# Tuning a minibinder against a DUF4286 protein

The target is a DUF4286 domain-containing protein from Marinilabiliaceae. Its binding site combines a helical stretch with neighbouring strands, and a 94-residue minibinder meets it mainly through the binder's helices 4 and 5.

Target sequence: MFVFNTTFVIQASKFQQWEQWLNNTYKPLTKNMIPMCDIGTYEVMTSENKDERTVSVQCKVSTPSDLETIHKQSPMVLGQMSSEFGQDVLYFSTILKSL

Starting binder: SKINKKRLKELFAALFNAKSAKEEQEILEEILEIAEESDDAEEIAKIGLDVAENDPEKKEYYAGLYEMVKASKDKKATLIHFLKLPILVAKIIQ

Computed backbone of the complex, before any changes:
């Protein structure tokens, strides 16, 4: 069991636009590539920074092949996001494996 | 810190044609050393994309990487992380 996690730090003034991108582009593209993936979206609760919101988007996949598919496509999808949002959305991807 | 474009082109070409995980890792480490010492991560990503031009799988990945680096606040960290990621995935799925 693998999770392709991307943590986004989004300027609050751009959150609605970013959430539209997440729901209208990122999630549908990922589901088209890997229909059986489970996509969890979680806001990371922080106590202090009202100018930014932090969101973990976790694509859970059951096979190494599906992990490879998501990983290979992620720069194109994240690159398109970066072209749209510039420095208003920061992000970092990590890979988790079930113990 | 000037970028040796010819050497980087050779390294990316070798990376994409590596025949083993060991060879791939060794070539990647040399690219990463150049990236760590450079102040122009965007140009390094562009060179990688230019070399990937004739490999559809690599071209898609490196086009996305170039766009990420162009837009990033920390261009060097973004470049280095996403250069390492394919090799990490390959190790995980072995």
């Amino acid at each position: 069991m693998f999770v392709f996690n991307t943590t986004f730090v989004i300027q609050a003034s751009k959150f609605q636009q970013w959430e539209q991108w997440l729901n209208n582009t990122y999630k549908p593209l990922t589901k088209n590539m890997i229909p059986m993936c489970d996509i969890g979206t979680y806001e990371v609760m922080t106590s202090e920074n009202k100018d930014e919101r932090t969101v973990s988007v976790q694509c859970k996949v059951s096979t190494p092949s599906d992990l490879e598919t998501i990983h290979k496509q992620s720069p194109m999808v994240l690159g398109q996001m970066s072209s749209e949002f510039g420095q208003d959305v920061l992000y970092f991807s990590t890979i988790l494996k079930s113990l | 810190s000037k970028i040796n474009k010819k050497r980087l082109k050779e390294l990316f070409a070798a990376l994409f044609n590596a025949k083993s995980a060991k060879e791939e890792q060794e070539i990647l480490e040399e690219i990463l050393e150049i990236a760590e010492e450079s102040d122009d991560a965007e140009e390094i990503a562009k060179i990688g994309l230019d070399v990937a031009e004739n490999d559809p799988e690599k071209k898609e990945y490196y086009a996305g990487l170039y766009e990420m680096v162009k837009a990033s606040k920390d261009k060097k960290a973004t470049l280095i992380h996403f250069l390492k990621l394919p090799i990490l995935v390959a190790k995980i799925i072995q």

All structures and binding outcomes here are computational predictions, and none has been measured.

Initially, binder helix 4 lies along target H71 through S82, while helix 5 reaches from target P64 and H71 to the strand carrying target F92, S93 and I95. Each round mutates the reference, meaning the best design so far, and is compared with it. Mutations are always in the binder, and target residues are labelled as such.

## Round 1: H81N/I93G

In helix 5, H81 rests against target F92 and hydrogen-bonds to the backbone of target S93, while I93 touches target P64. The pair ranks about the same as the reference and is not kept.

N81 preserves both interactions, so an amide seems able to replace the imidazole. G93 almost loses target P64, but binder I92 picks it up, which may compensate.

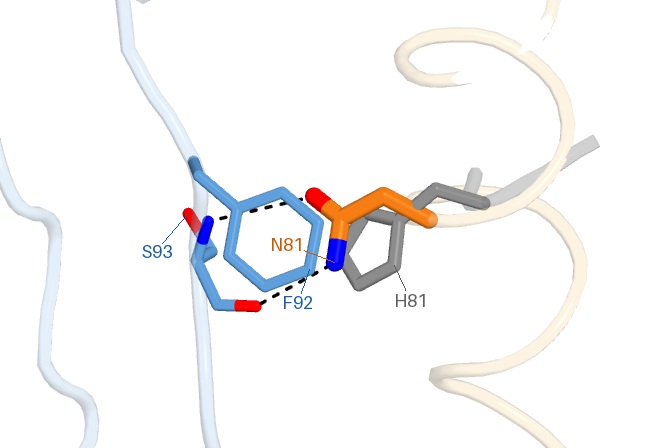
H81N beside target F92 and S93, with the old side chain gray, the new one orange and target residues blue. The close-ups each come from a single predicted structure, whose polar contacts are dashed; the text counts only contacts that most of the models share.

## Round 2: L85V

L85, in helix 5, sits between target H71 and I95. With valine, predicted affinity is far lower.

The variant cannot be placed reliably on the target. Valine is shorter and branches next to the backbone, so it probably fails to fill the space that leucine spans.

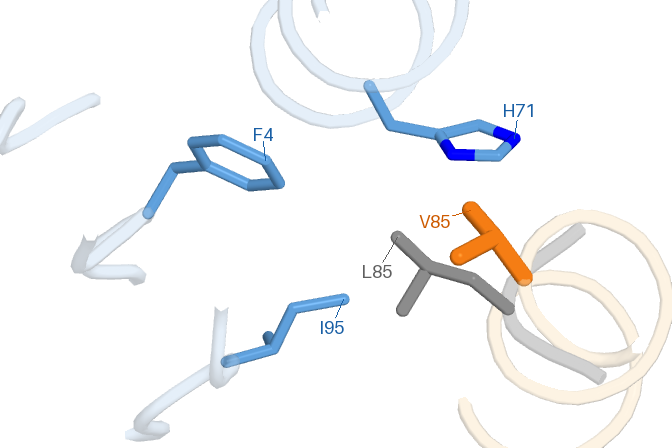
L85V overlaid on the reference pose, with target F4, H71 and I95.

## Round 3: Y61T/I92Y

Y61 in helix 4 lies against target H71, K72 and P75, and I92 in helix 5 contacts target F2 and I95. This variant ranks far worse.

No dependable binding arrangement emerges. Threonine may give up a broad packing surface, or tyrosine may crowd a hydrophobic spot, but the two effects cannot be separated.

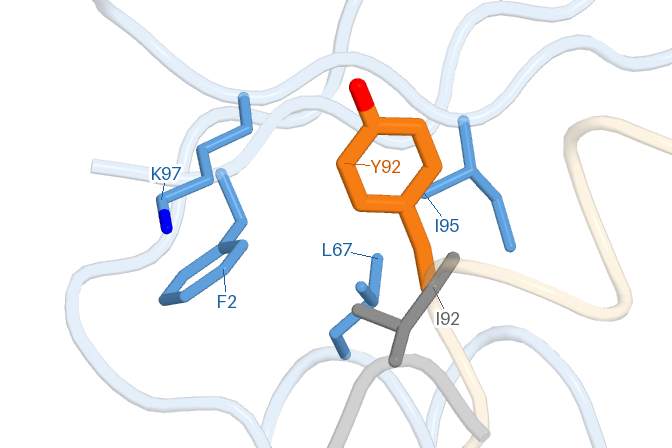
I92Y with target F2, L67, I95 and K97.

## Round 4: I93L

I93, near the end of helix 5, leans on target P64. Swapping in leucine is predicted to destabilize the complex.

L93 keeps target P64 and also reaches target E68, so the contacts do not explain the loss.

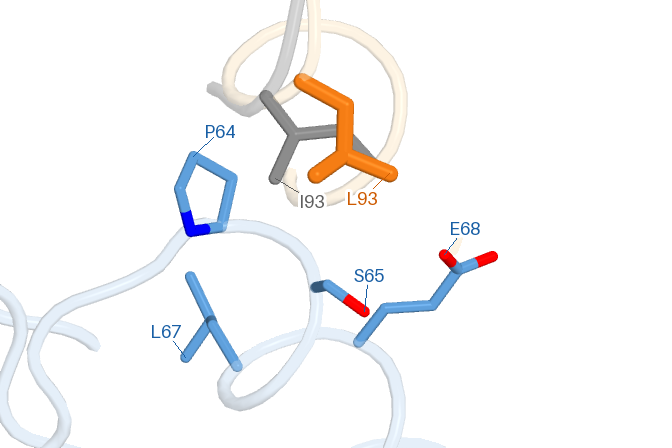
I93L among target P64, S65, L67 and E68.

## Round 5: H81F/P86N

H81 meets target F92 and the target S93 backbone, and P86, also in helix 5, presses against target H71. Predicted affinity is essentially unchanged, and the starting design remains the reference.

F81 packs against target F92 and S93 without the backbone hydrogen bond, while N86 forms a hydrogen bond to target H71. Gains and losses may roughly cancel.

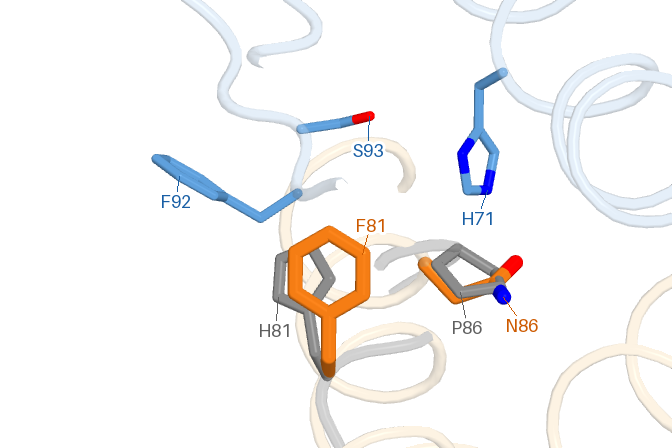
H81F/P86N with target H71, F92 and S93.

## Round 6: Q25E/A71N/H81N

Q25 in helix 2 has no lasting target contact, A71 at the end of helix 4 touches target S82, and H81 engages target F92 and S93. The combination ranks far better and becomes the reference.

E25 still has no steady partner, N71 lies against target S82, and N81 retains histidine's interactions. Target P64 passes from binder I93 to I92. Asparagine plausibly suits the polar surroundings of position 71, but these modest changes do not account for so large a gain, and no single mutation can be credited.

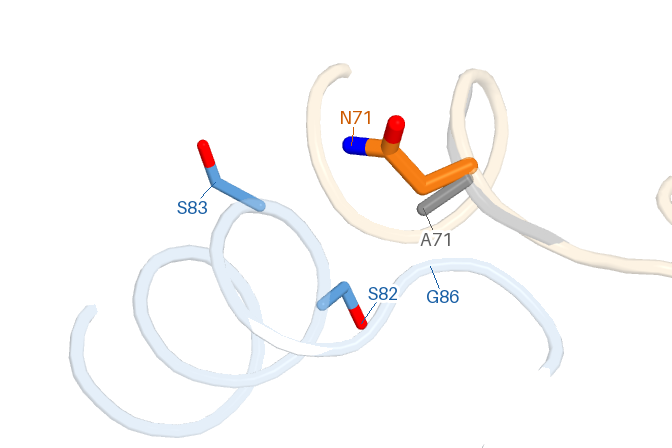
A71N near target S82, S83 and G86.

## Round 7: N71G

The newly installed N71 rests on target S82. Predicted affinity is lower with glycine, so asparagine stays.

G71 only grazes target S82, G86 and Q87. This suggests that a side chain here is useful, through direct contact or because glycine loosens the helix end.

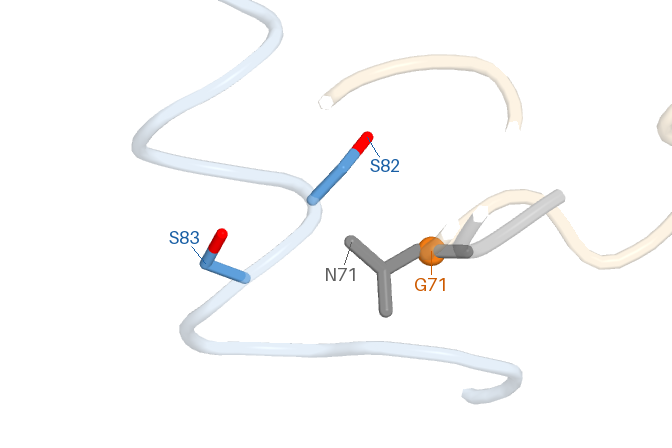
N71G next to target S82 and S83.

## Round 8: V89R

V89 in helix 5 nestles against target E68 and H71. Arginine is predicted to destabilize the complex severely.

The modelled binder finds no convincing placement. Although a salt bridge to target E68 looks possible on paper, the space is probably too tight for a long, charged side chain.

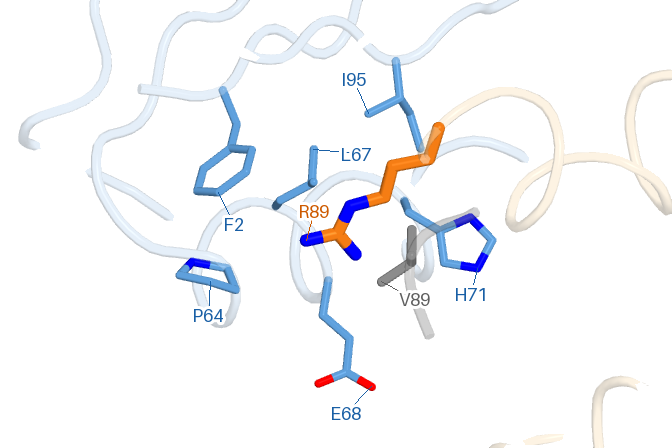
V89R superimposed on the reference pose, with target F2, P64, L67, E68, H71 and I95.

## Round 9: N71D/F82G

N71 contacts target S82, while F82 in helix 5 touches target L78, Y91 and S93. Together the mutations rank far worse.

The predicted complex is too uncertain to read contacts from. Glycine may weaken helix 5 and leave a gap, and aspartate adds a charge with no obvious partner. Either could be responsible.

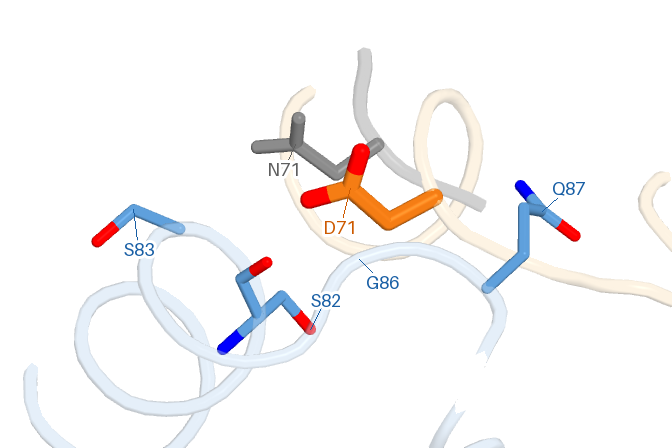
N71D with target S82, S83, G86 and Q87.

## Round 10: S72A/P86A

S72, in the loop after helix 4, only brushes target Q87, and P86 sits against target H71. Predicted affinity is far higher, and both mutations are carried forward.

The alanines make only faint contact with those same partners. Elsewhere, binder E67 gains a backbone hydrogen bond to target S82, and binder F82 trades target L78 and Y91 for target H71. Replacing a proline within a helix may let it settle more favorably, although S72A could also contribute.

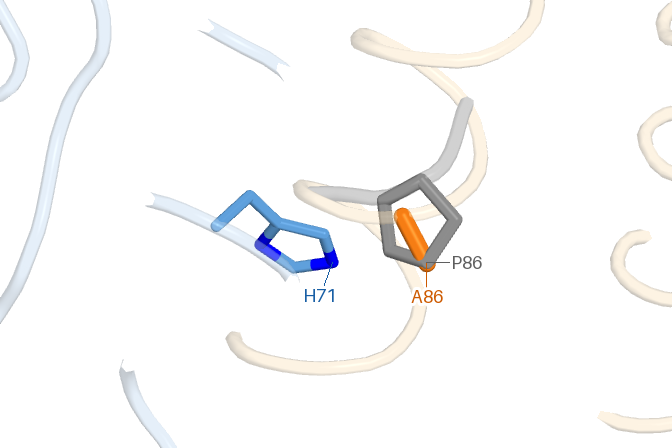
P86A beside target H71.

## Round 11: F82Q

F82 now packs against target H71 and P75. The glutamine variant ranks better and takes over as the reference.

Q82 makes little contact with either, but binder N71 gains a hydrogen bond to target S82. The ring is evidently dispensable here, and a flexible, helix-friendly residue may let neighbouring contacts seat better.

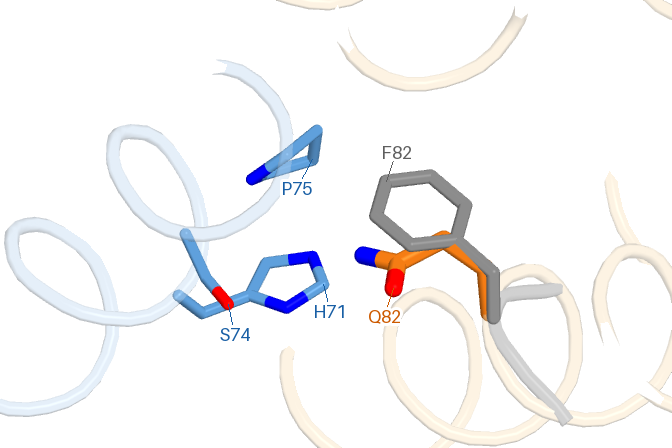
F82Q with target H71, S74 and P75.

## Round 12: L88F

L88 in helix 5 touches target I95. Phenylalanine leaves the ranking about level and is not adopted.

F88 only skims target I95, while binder Y61 gains a hydrogen bond to target H71. The position seems tolerant, with no net benefit from extra bulk.

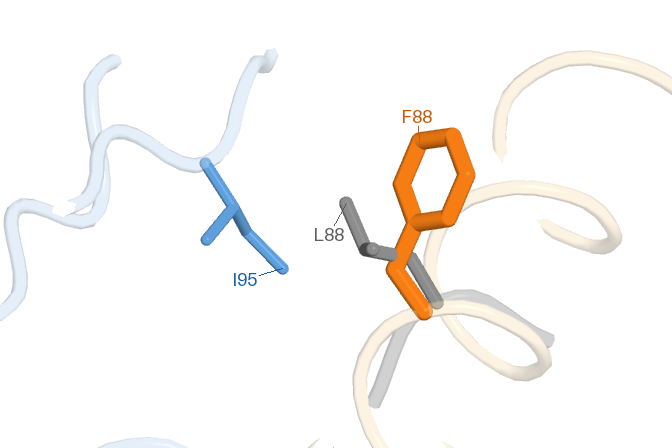
L88F next to target I95.

## Round 13: L85F/A86P

L85 lies along target S93, T94 and I95, and A86 lightly meets target H71. The double mutation is predicted to destabilize the complex.

F85 contacts target F4, H71 and I95, and P86 packs against target H71 again, but the hydrogen bond from binder N71 to target S82 disappears. The larger ring, the restored proline or both may shift the binder enough to disturb that distant contact.

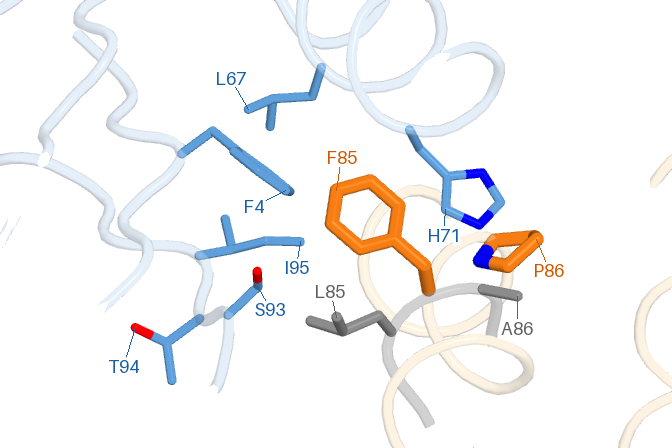
L85F/A86P among target F4, L67, H71, S93, T94 and I95.

## Round 14: N71D/L88V/I93Y

N71 hydrogen-bonds to target S82, L88 touches target I95, and I93 rests on target P64 and E68. Predicted affinity is lower, so the reference stands.

V88 keeps its partner, and Y93 even adds hydrogen bonds to target E68 and the target S65 backbone. D71, however, loses its hold on target S82, and binder I92 loses target L67. Those losses may outweigh the new bonds, though no mutation is isolated.

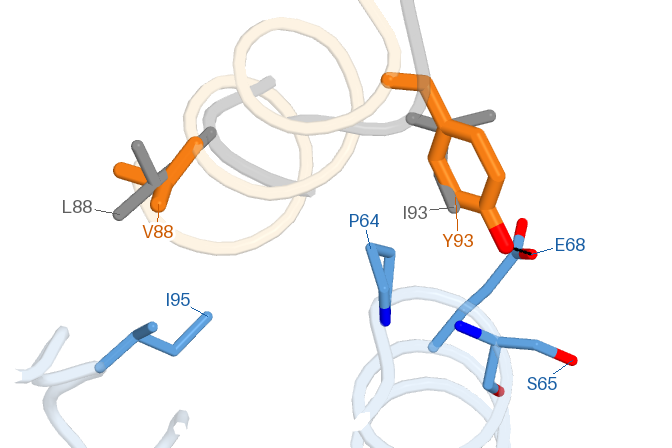
L88V/I93Y with target P64, S65, E68 and I95.

## Round 15: E60Q

E60 in helix 4 lies against target M76. Glutamine makes no appreciable difference to predicted affinity, and E60 is retained.

Q60 makes the same contact, suggesting that it depends on side-chain shape more than on charge.

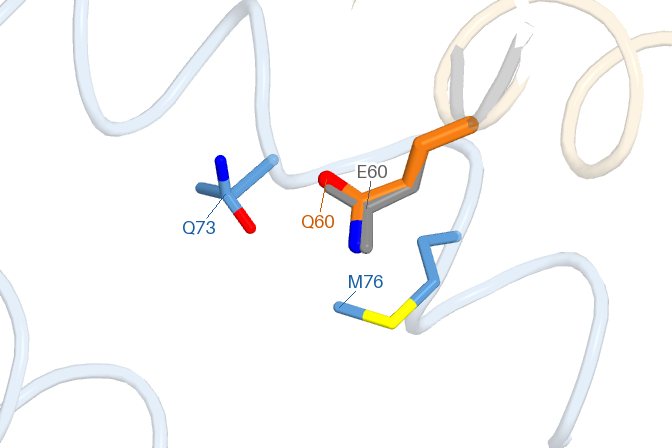
E60Q near target Q73 and M76.

## Round 16: G64L

G64 in helix 4 is in marginal contact with target P75, M76 and G79. With leucine, the design ranks far worse.

L64 packs against target P75 and M76, but binder E60 loses target M76, binder E67 loses target G79, and binder N71 loses its hydrogen bond to target S82. The side chain probably wedges the two helices apart.

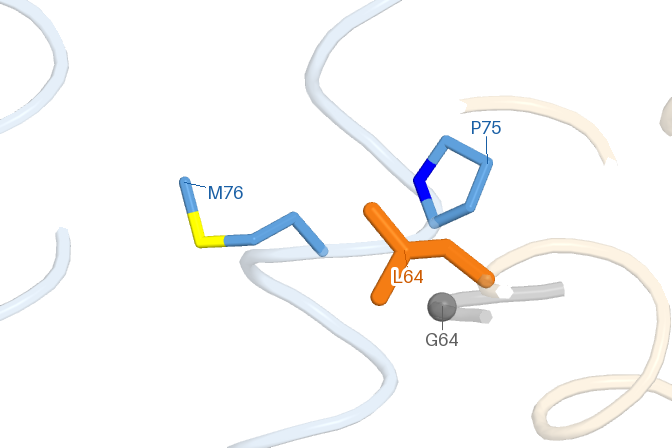
G64L facing target P75 and M76.

## The final design and what this target wants

The best design comes from round 11. It carries Q25E/A71N/S72A/H81N/F82Q/P86A and ranks far better than the start.

Final binder: SKINKKRLKELFAALFNAKSAKEEEEILEEILEIAEESDDAEEIAKIGLDVAENDPEKKEYYAGLYEMVKNAKDKKATLINQLKLAILVAKIIQ

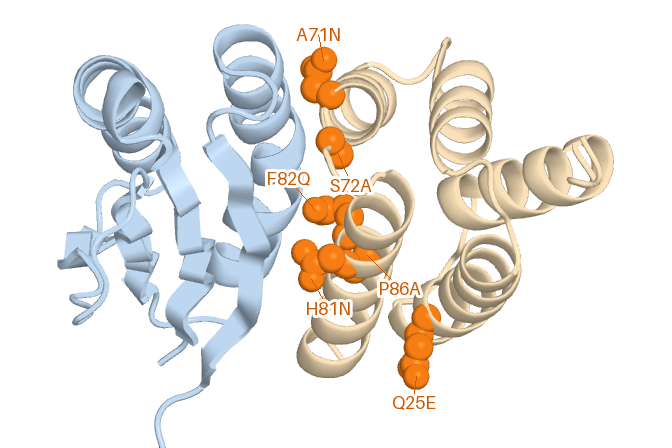
The whole final complex, with the target pale blue, the binder pale orange and side chains that differ from the start as orange spheres.

The predictions favor a closely fitted aliphatic face on binder helix 5: L85 on the target strand, V89 against target E68 and H71, and I92 and I93 around target P64. Asparagine at 81 is enough to cover target F92, glutamine is preferred to phenylalanine at 82, and alanines at 72 and 86 are favored as a pair.

On helix 4, the modelled interface uses Y61 and M68 to pack around target P75, although neither is tested alone. It favors glycine at 64, where the helices approach closely, and a neutral amide at 71 to hydrogen-bond with target S82. Binder positions 60 and 88 appear more forgiving.

The predictions argue against bulk at 64, arginine at 89, valine at 85, leucine at 93 and glycine at 71. Aspartate at 71 and proline at 86 also look unfavorable, though only from combined mutations. Added local contacts are a poor guide here, since several variants gain them and still rank worse.